User: The target is the bacterial crossover junction endodeoxyribonuclease RuvC.

Target sequence: MNTVTVIGIDPGSRVTGWGVVRERSGVLELVACGDIRAGTGDFPERLAGIYHELCGVLDRWKPEEAAVEQVFTSKNVSSALKLGQARGVAIAACASRALRINGYAPTLVKKSLVGNGRADKSQVAFMVGQMLGYSTDNWAPDTTDALGMAICHLTLRRYRHLQEQHERVRPAVRRGA

Starting binder sequence: MLIELIKKFLESIKKFLEFNIELFKKSGKPPDYDDIIDFLIALYLFVDRALKRFIRDYKEKKQ

Backbone model:
């Protein structure tokens, strides 16, 4: 039967959230989740720690695809660069293992889970729990955000698959971008 | 129990709808066509997932 395992990643220079979700015949299963706390060391050592721990997660649960949060906004150049570097480390860990990688903006995650891009984090967390069959009360926000990313990916993956079936039936269809 | 599973199914759909009602109220403006379509697509996909979970849970409890 069709089974796909996706890791969602919420990159951060101090805390990186991750969540591994499997879909089997349309049913979502929580495989594992957690966060990576980079500690108080110098920035290069924090990046190395994130990379090492994320590689361990990838090697252990072997997801096939990755959903990584897109850098949405920047308060200042320094913060944006550090977040981008943390994101780059996460992407490198996934790409070196040939995972298919997609980026998702926070508004798209909220829209896919709640139906509205202006949803707040508590509404998203509640929907994550409903879809996985767990209470999210004890999970760190970064972990819940990463799980939301994975679920968003799986939801859009199904929607994209349905669209491809439509386009296959209509032979004069333009290619998607 | 079947009744408990039905309650969980309906409660999840109820919460999805409640969140959207609150968000439309907060916006202070009527939803446009794209907002409605986005909502309906999300609702369809959510209900489909909730139903598939219900069916799996029912089969597992029954055994």
């Amino acid at each position: 039967m069709n089974t796909v395992t996706v890791i969602g990643i919420d990159p951060g220079s101090r805390v990186t959230g991750w969540g591994v979700v499997r879909e089997r015949s349309g049913v979502l299963e929580l495989v594992a989740c957690g966060d990576i706390r980079a500690g108080t060391g110098d920035f290069p050592e924090r990046l190395a720690g994130i990379y090492h721990e994320l590689c361990g997660v990838l090697d252990r649960w072997k997801p096939e695809e990755a959903a990584v949060e897109q850098v949405f906004t920047s308060k200042n150049v320094s913060s944006a660069l550090k977040l981008g570097q943390a994101r780059g480390v996460a992407i490198a860990a996934c790409a070196s293992r040939a995972l298919r990688i997609n980026g998702y903006a926070p508004t798209l995650v909220k829209k896919s889970l709640v139906g509205n891009g202006r949803a707040d984090k508590s509404q998203v967390a509640f929907m994550v729990g409903q879809m996985l069959g767990y209470s999210t009360d004890n999970w760190a926000p970064d972990t819940t955000d990463a799980l939301g990313m994975a679920i968003c990916h799986l939801t859009l993956r199904r929607y994209r698959h349905l669209q491809e079936q439509h386009e296959r039936v209509r032979p004069a269809v333009r290619r998607g971008a | 129990m079947l009744i408990e599973l039905i309650k969980k199914f309906l409660e999840s759909i109820k919460k999805f709808l409640e969140f959207n009602i609150e968000l439309f109220k907060k916006s202070g403006k009527p939803p446009d066509y794209d907002d409605i379509i986005d909502f309906l697509i999300a609702l369809y996909l959510f209900v489909d997932r909730a139903l598939k979970r219900f069916i799996r849970d029912y089969k597992e409890k029954k055994q």

Expert: All the structures here are computed rather than measured, as is every verdict on whether a mutation helps binding, harms it or leaves it alone.

User: What does Lys15→Arg do in the binder's first helix?

Expert: It is predicted to weaken binding. Lys15 rests against the target's Phe126, whereas the arginine variant cannot be placed reliably on the target. The charge is unchanged, so the broader tip of arginine may be the difficulty.

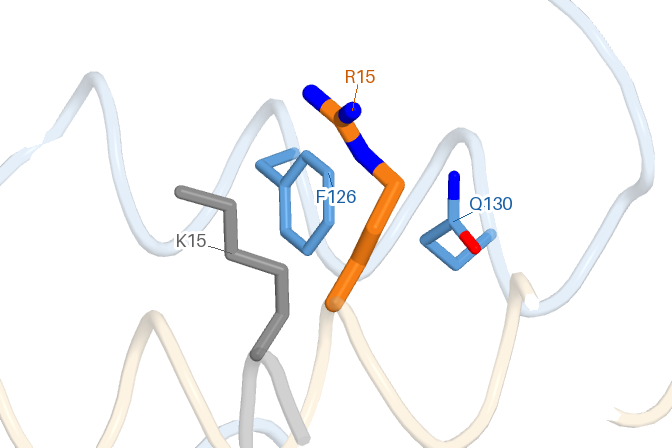
Binder Lys15→Arg beside Phe126 and Gln130, with the old side chain gray, the new one orange and target residues blue. Here and below, any dashes link polar atoms that lie close in one sampled model; some don't hold up in repeat predictions, and the text doesn't count them.

User: What about Phe19→Gln with Lys52→Val?

Expert: Predicted binding stays about the same, so the starting sequence remains the working design. In the first helix, Phe19 touches the target's Val114, Gln123, Phe126 and Met127; glutamine keeps only Gln123 and Phe126. In the second, Val52 keeps the target's Gly26, adds Val27 and removes a positive charge near its Arg158. The binder's Arg49 and Arg53 also lose hydrogen bonds to target Thr155 and Leu28, respectively. Gains and losses may cancel.

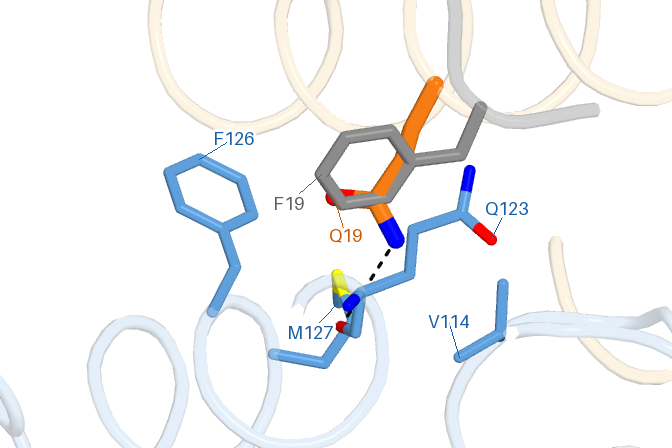
Binder Phe19→Gln with target Val114, Gln123, Phe126 and Met127.

User: And Lys15→Val with Arg53→Asn?

Expert: This pair is predicted to weaken binding. Originally, Lys15 meets the target's Phe126, while Arg53 hydrogen-bonds to the backbone of its Leu28 and Met131 and touches Leu132. Both replacements are shorter, but the variant's placement is uncertain and neither can be singled out.

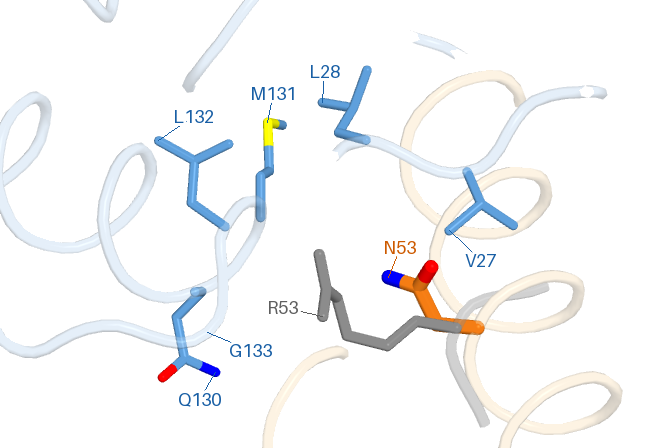
Binder Arg53→Asn with target Val27, Leu28 and Gln130 through Gly133.

User: Suppose Phe19→Gln is paired with Arg53→Gln.

Expert: Weaker binding is predicted, with no dependable bound structure. Both the ring against the target's Val114 and Met127 and the arginine that bonds to its backbone are replaced. Gln19 is tolerated alongside Val52, so the difference could reflect Gln53, the absence of Val52, or both.

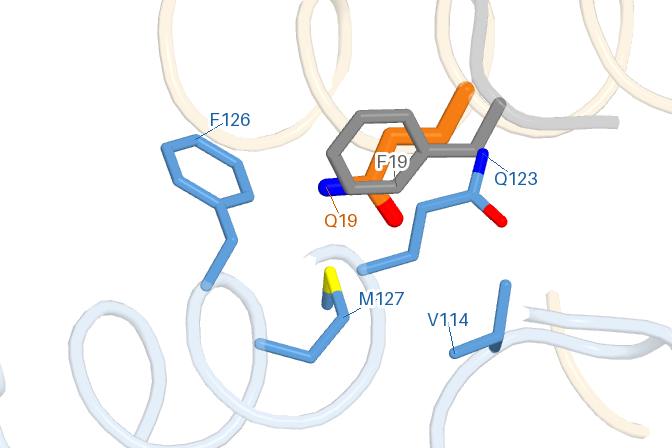
Binder Phe19→Gln amid target Val114, Gln123, Phe126 and Met127.

User: How do Phe46→Tyr and Arg49→Ser fare in the second helix?

Expert: They are predicted to weaken binding greatly, and the new contacts are unresolved. Phe46 lies against the target's Met127 and Met131, a greasy surface that may not welcome a hydroxyl. Arg49 forms a salt bridge with target Glu23, touches Leu28, and hydrogen-bonds to Thr155 and the backbone of Gly26 and Leu154. Serine is unlikely to reach those partners, though either mutation could contribute.

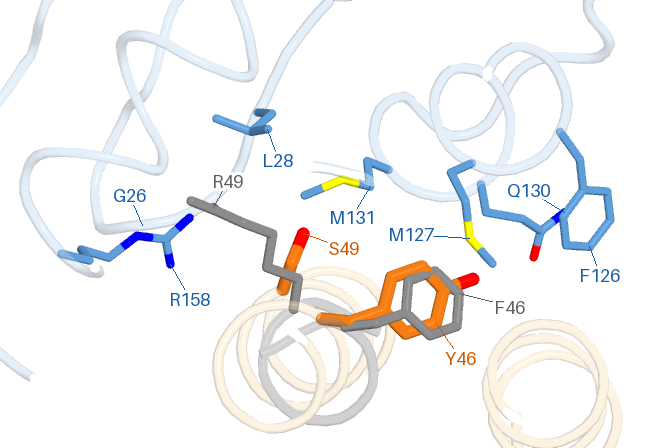
Binder Phe46→Tyr and Arg49→Ser with target residues including Leu28, Met127, Met131 and Arg158.

User: What happens with Ser27→Asn and Arg49→Leu?

Expert: The prediction is weaker binding, without a trustworthy position for the binder. Its Ser27 only grazes the target's Arg118, while leucine at 49 can supply neither the salt bridge nor side-chain hydrogen bonds. That makes Leu49 the likelier cause, although the pairing leaves it unproven.

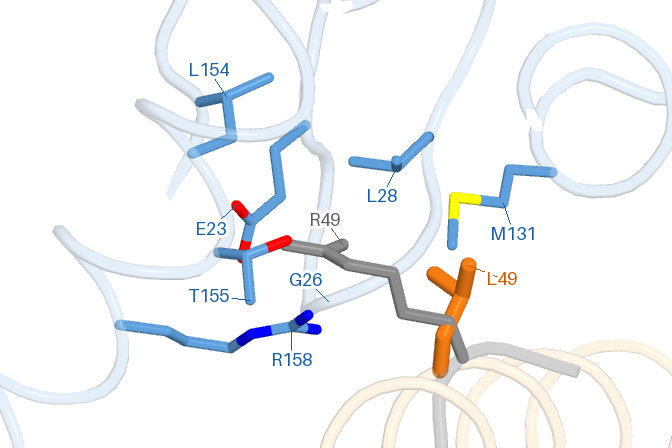
Binder Arg49→Leu with target Glu23, Gly26, Leu28, Leu154 and Thr155.

User: And Arg49→Gln alone?

Expert: This too is predicted to weaken binding, and the bound arrangement is uncertain. Glutamine can form hydrogen bonds, but it is shorter and neutral. The site seems to need arginine's reach and its charge opposite the target's Glu23, despite the like charge of target Arg158 nearby.

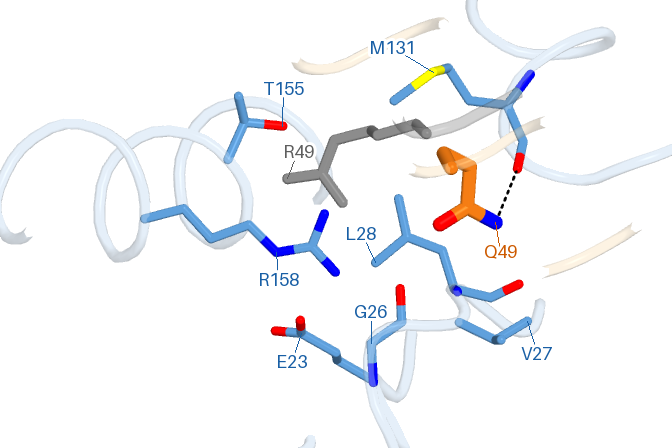
Binder Arg49→Gln with target Glu23, Leu28, Thr155 and Arg158.

User: What does Lys52→Tyr do?

Expert: It is expected to weaken binding. Lys52 sits against the target's loop at Gly26, near Arg158, and no reliable complex emerges with tyrosine. Removing the like charge is apparently not enough; the ring may be too bulky where the smaller valine is accommodated.

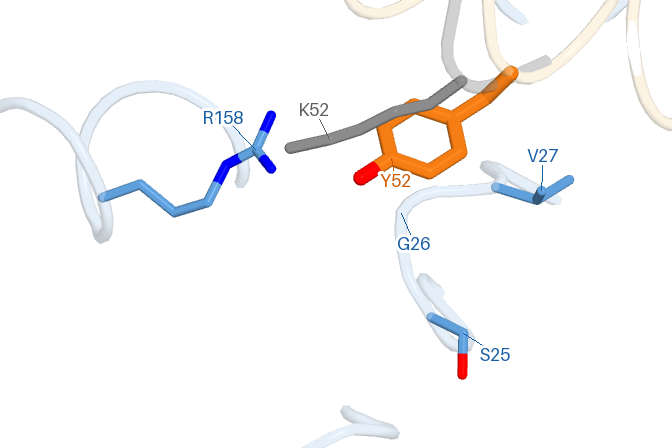
Binder Lys52→Tyr with target Ser25, Gly26, Val27 and Arg158.

User: What about Phe19→Ile with Ile37→Lys?

Expert: Together they are predicted to strengthen binding, and both enter the working design. Ile19 keeps the target's Gln123, Phe126 and Met127 but gives up Val114. Binder position 37 has no lasting target contact before or after, and the binder's Asp38 loses some contact with target Lys111. A compact hydrophobic side chain may suit position 19, but the contacts do not explain the gain or show which mutation supplies it.

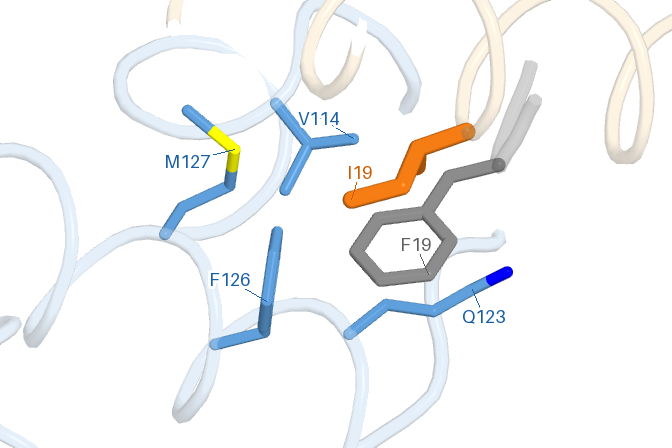
Binder Phe19→Ile with target Val114, Gln123, Phe126 and Met127.

User: How does Asn20→Trp compare with that design?

Expert: Binding is predicted to weaken. Asn20, in the first helix, hydrogen-bonds to the backbone of the target's Val114; tryptophan instead bonds to and leans on Gly115. The binder's Asp38 regains its packing with target Lys111, but its Ile41 loses target Tyr159. The large ring may shift how the binder sits.

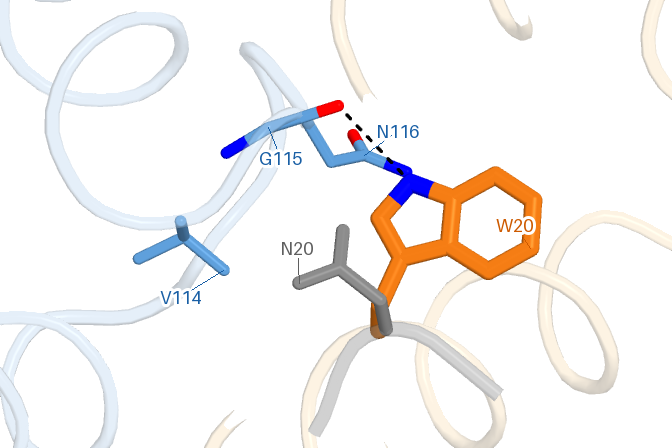
Binder Asn20→Trp with target Val114, Gly115 and Asn116.

User: And Glu22→Leu with Phe39→His?

Expert: A large weakening of binding is predicted, leaving the binder's placement unclear. Glu22 only skims the target's Gln123, and Phe39 its Gly115, so these contacts do not account for it. Exchanging a charge for a hydrophobic group and a hydrophobic ring for a polar one might disturb the binder's own fold.

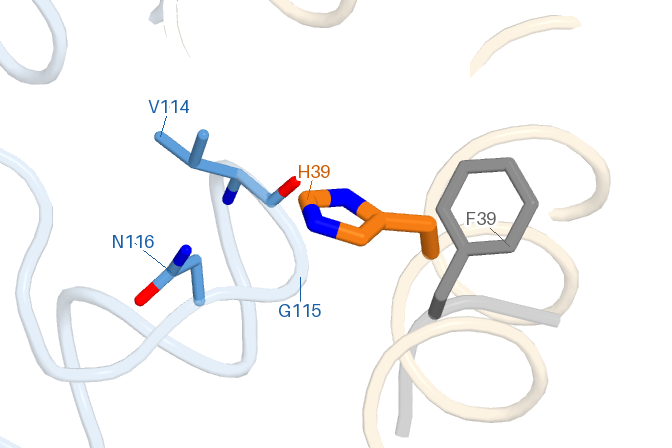
Binder Phe39→His with target Val114, Gly115 and Asn116.

User: What does Ala42→Lys do in the second helix?

Expert: It is predicted to weaken binding sharply, with no credible bound structure. Ala42 lightly brushes the target's Lys111, Ser112, Val114 and Gly115. There is probably little room here, and lysine also brings a like charge toward Lys111.

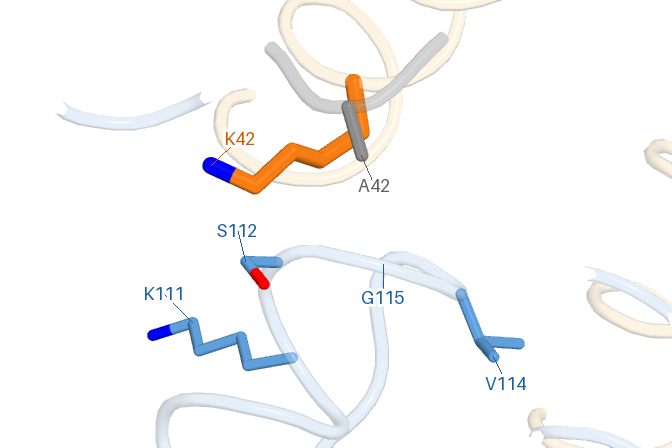
Binder Ala42→Lys with target Lys111, Ser112, Val114 and Gly115.

User: And its neighbor, Ile41→Leu?

Expert: Predicted binding is essentially unchanged, so Ile41 stays. Either side chain meets the target's Tyr159, and the binder's Asp38 again nestles against target Lys111. The two similarly sized hydrophobic residues seem interchangeable here.

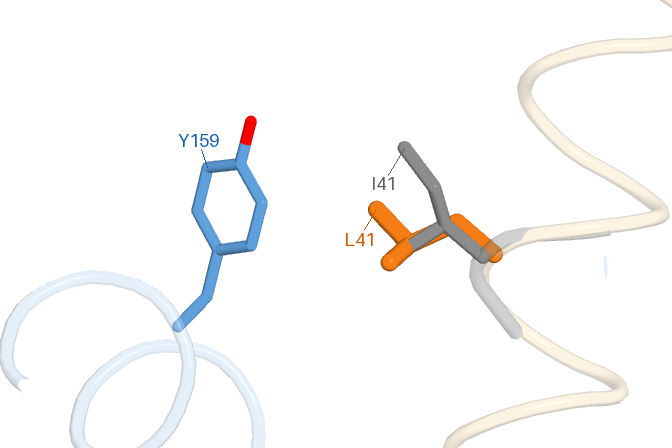
Binder Ile41→Leu with target Tyr159.

User: What about Leu45→Phe?

Expert: This mutation is predicted to strengthen binding and joins the working design. Leu45 touches Thr155 and Arg158 on a target helix; phenylalanine keeps both and reaches Tyr159, plausibly because a broad ring covers that surface better. The binder's Asp38 gains packing with target Lys111, and its Arg49 settles against Thr155 while losing the hydrogen bond to target Gly26.

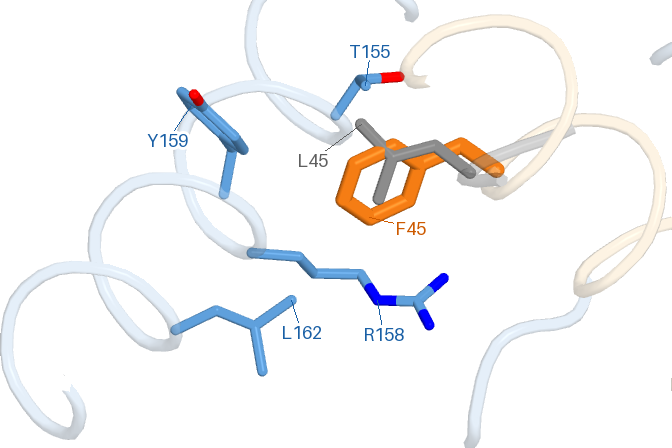
Binder Leu45→Phe with target Thr155, Arg158, Tyr159 and Leu162.

User: How does Leu23→Tyr fare in the first helix?

Expert: It is expected to weaken binding. Leu23 fits against the target's Asn116, Ala119 and Gln123, while tyrosine keeps Asn116 and trades the others for Arg118. The binder's Asn20 gains a hydrogen bond to Asn116, but its Ile19 loses target Phe126. The longer side chain may unsettle the packing along this helix.

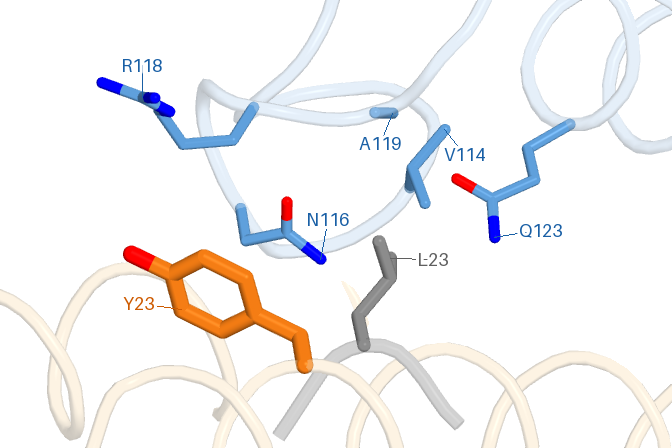
Binder Leu23→Tyr with target Asn116, Arg118, Ala119 and Gln123.

User: What does Arg53→Ser do by itself?

Expert: It leaves predicted binding about level and is not carried forward. Arg53 hydrogen-bonds to the backbone of the target's Met131 and touches Leu132, whereas serine merely brushes Val27. Those arginine contacts appear dispensable in this design, which cautions against blaming position 53 alone for the earlier pairs.

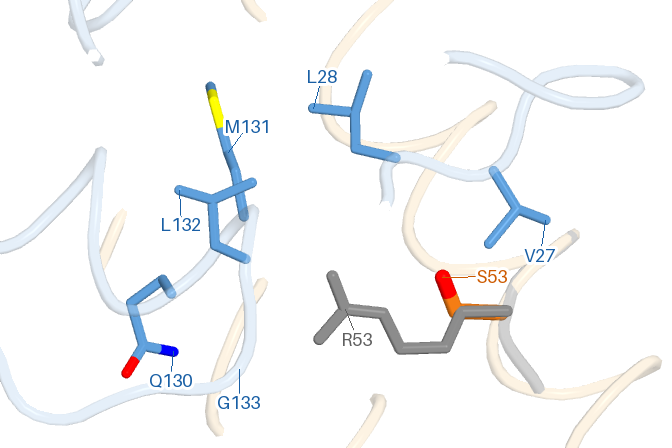
Binder Arg53→Ser with target Val27, Met131 and Leu132.

User: And Asp38→Met?

Expert: No appreciable change in binding is predicted, and Asp38 stays. Aspartate, in the second helix, forms a salt bridge with the target's Lys111. Methionine gives that up but lies against target Leu108, Lys111 and Ser112, so the added packing may offset the lost charge pair.

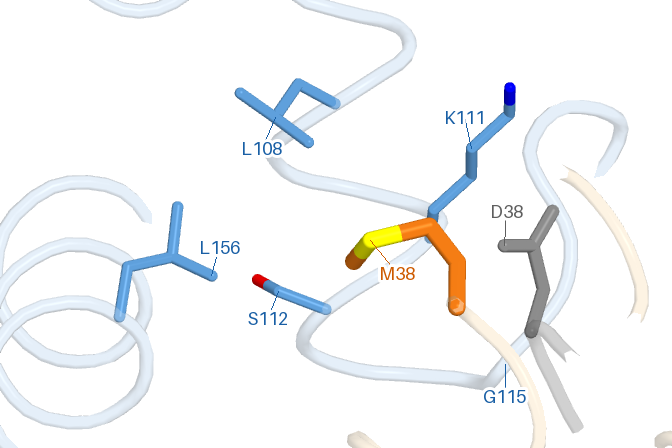
Binder Asp38→Met with target Leu108, Lys111 and Ser112.

User: What happens with Ala50→Val?

Expert: Stronger binding is predicted, and Val50 becomes part of the working design. Alanine has no consistent target contact, while valine reaches the target's Gln130, perhaps filling a small gap. The binder's Ser12 gains a hydrogen bond to Gln130, its Arg49 meets target Met131, and its Arg53 touches target Gly133 while losing the bond to Met131.

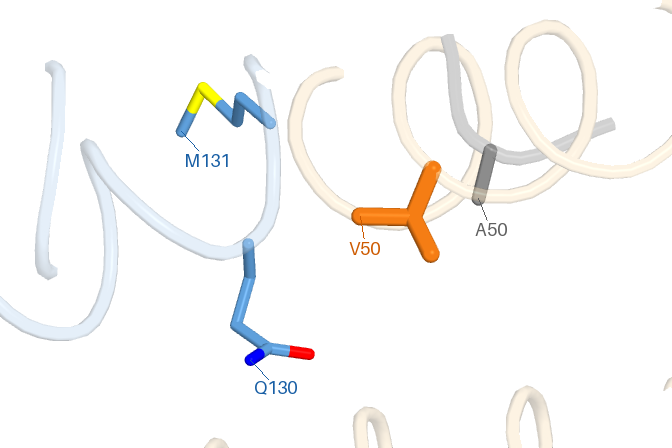
Binder Ala50→Val with target Gln130 and Met131.

User: And Ala42→Ile?

Expert: It is predicted to weaken binding substantially. Isoleucine presses on the target's Ser112 and Gly115, which alanine only grazes, while the binder's Arg49 loses target Met131 and its Val50 loses target Gln130. Since both charged and hydrophobic replacements fare badly, size is the likely problem: extra bulk may wedge the second helix away.

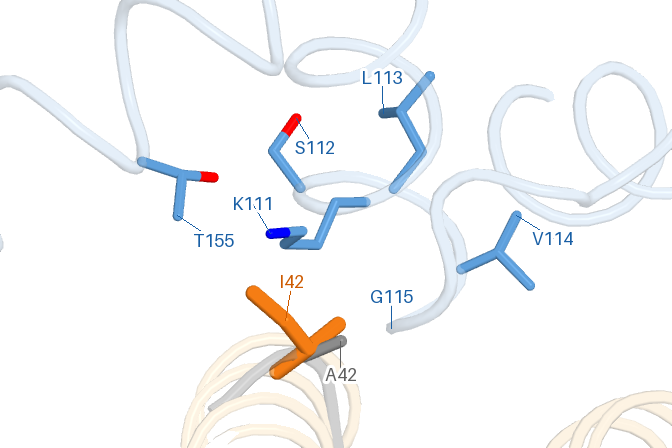
Binder Ala42→Ile with target Lys111 through Gly115 and Thr155.

User: Which design is best overall, and what does this target want from a binder?

Expert: The best carries Phe19→Ile, Ile37→Lys, Leu45→Phe and Ala50→Val. It is predicted to bind far more strongly than the starting design, with a confidently modelled interface.

Final binder sequence: MLIELIKKFLESIKKFLEINIELFKKSGKPPDYDDIKDFLIALYFFVDRVLKRFIRDYKEKKQ

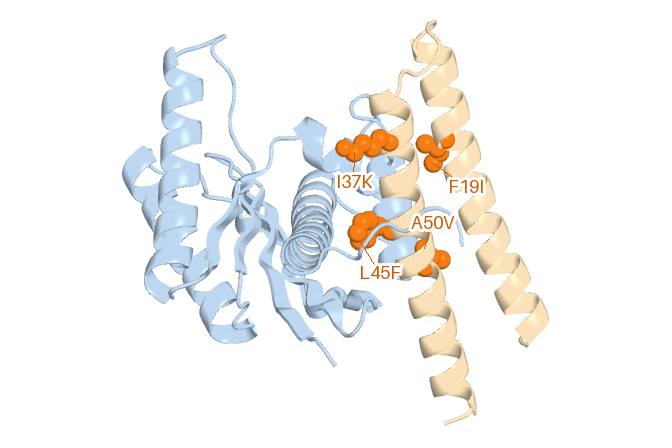
The final complex, with the target pale blue, the binder pale orange and side chains that differ from the start as orange spheres.

The predictions favor hydrophobic coverage of the target's Val114, Phe126, Met127 and Met131, shared among the binder's Phe16, Ile19 and Phe46, though none of these is tested alone. They also favor an aromatic ring at binder position 45, against target Thr155 and Arg158, and a modest hydrophobic side chain at 50, against target Gln130.

Among polar residues, they favor the binder's Arg49 opposite target Glu23, its Asn20 bonded to the backbone of target Val114, and lysine over arginine at 15. Binder Asp48 pairs with target Arg158 but is never varied, while positions 38, 41 and 53 tolerate some change.

The main thing to avoid is bulk where the fit appears close. The predictions favor keeping alanine at binder position 42 and leaving large rings out of positions 20, 23 and 52. They also argue against losing the long, positive side chain at 49 or combining Leu22 with His39.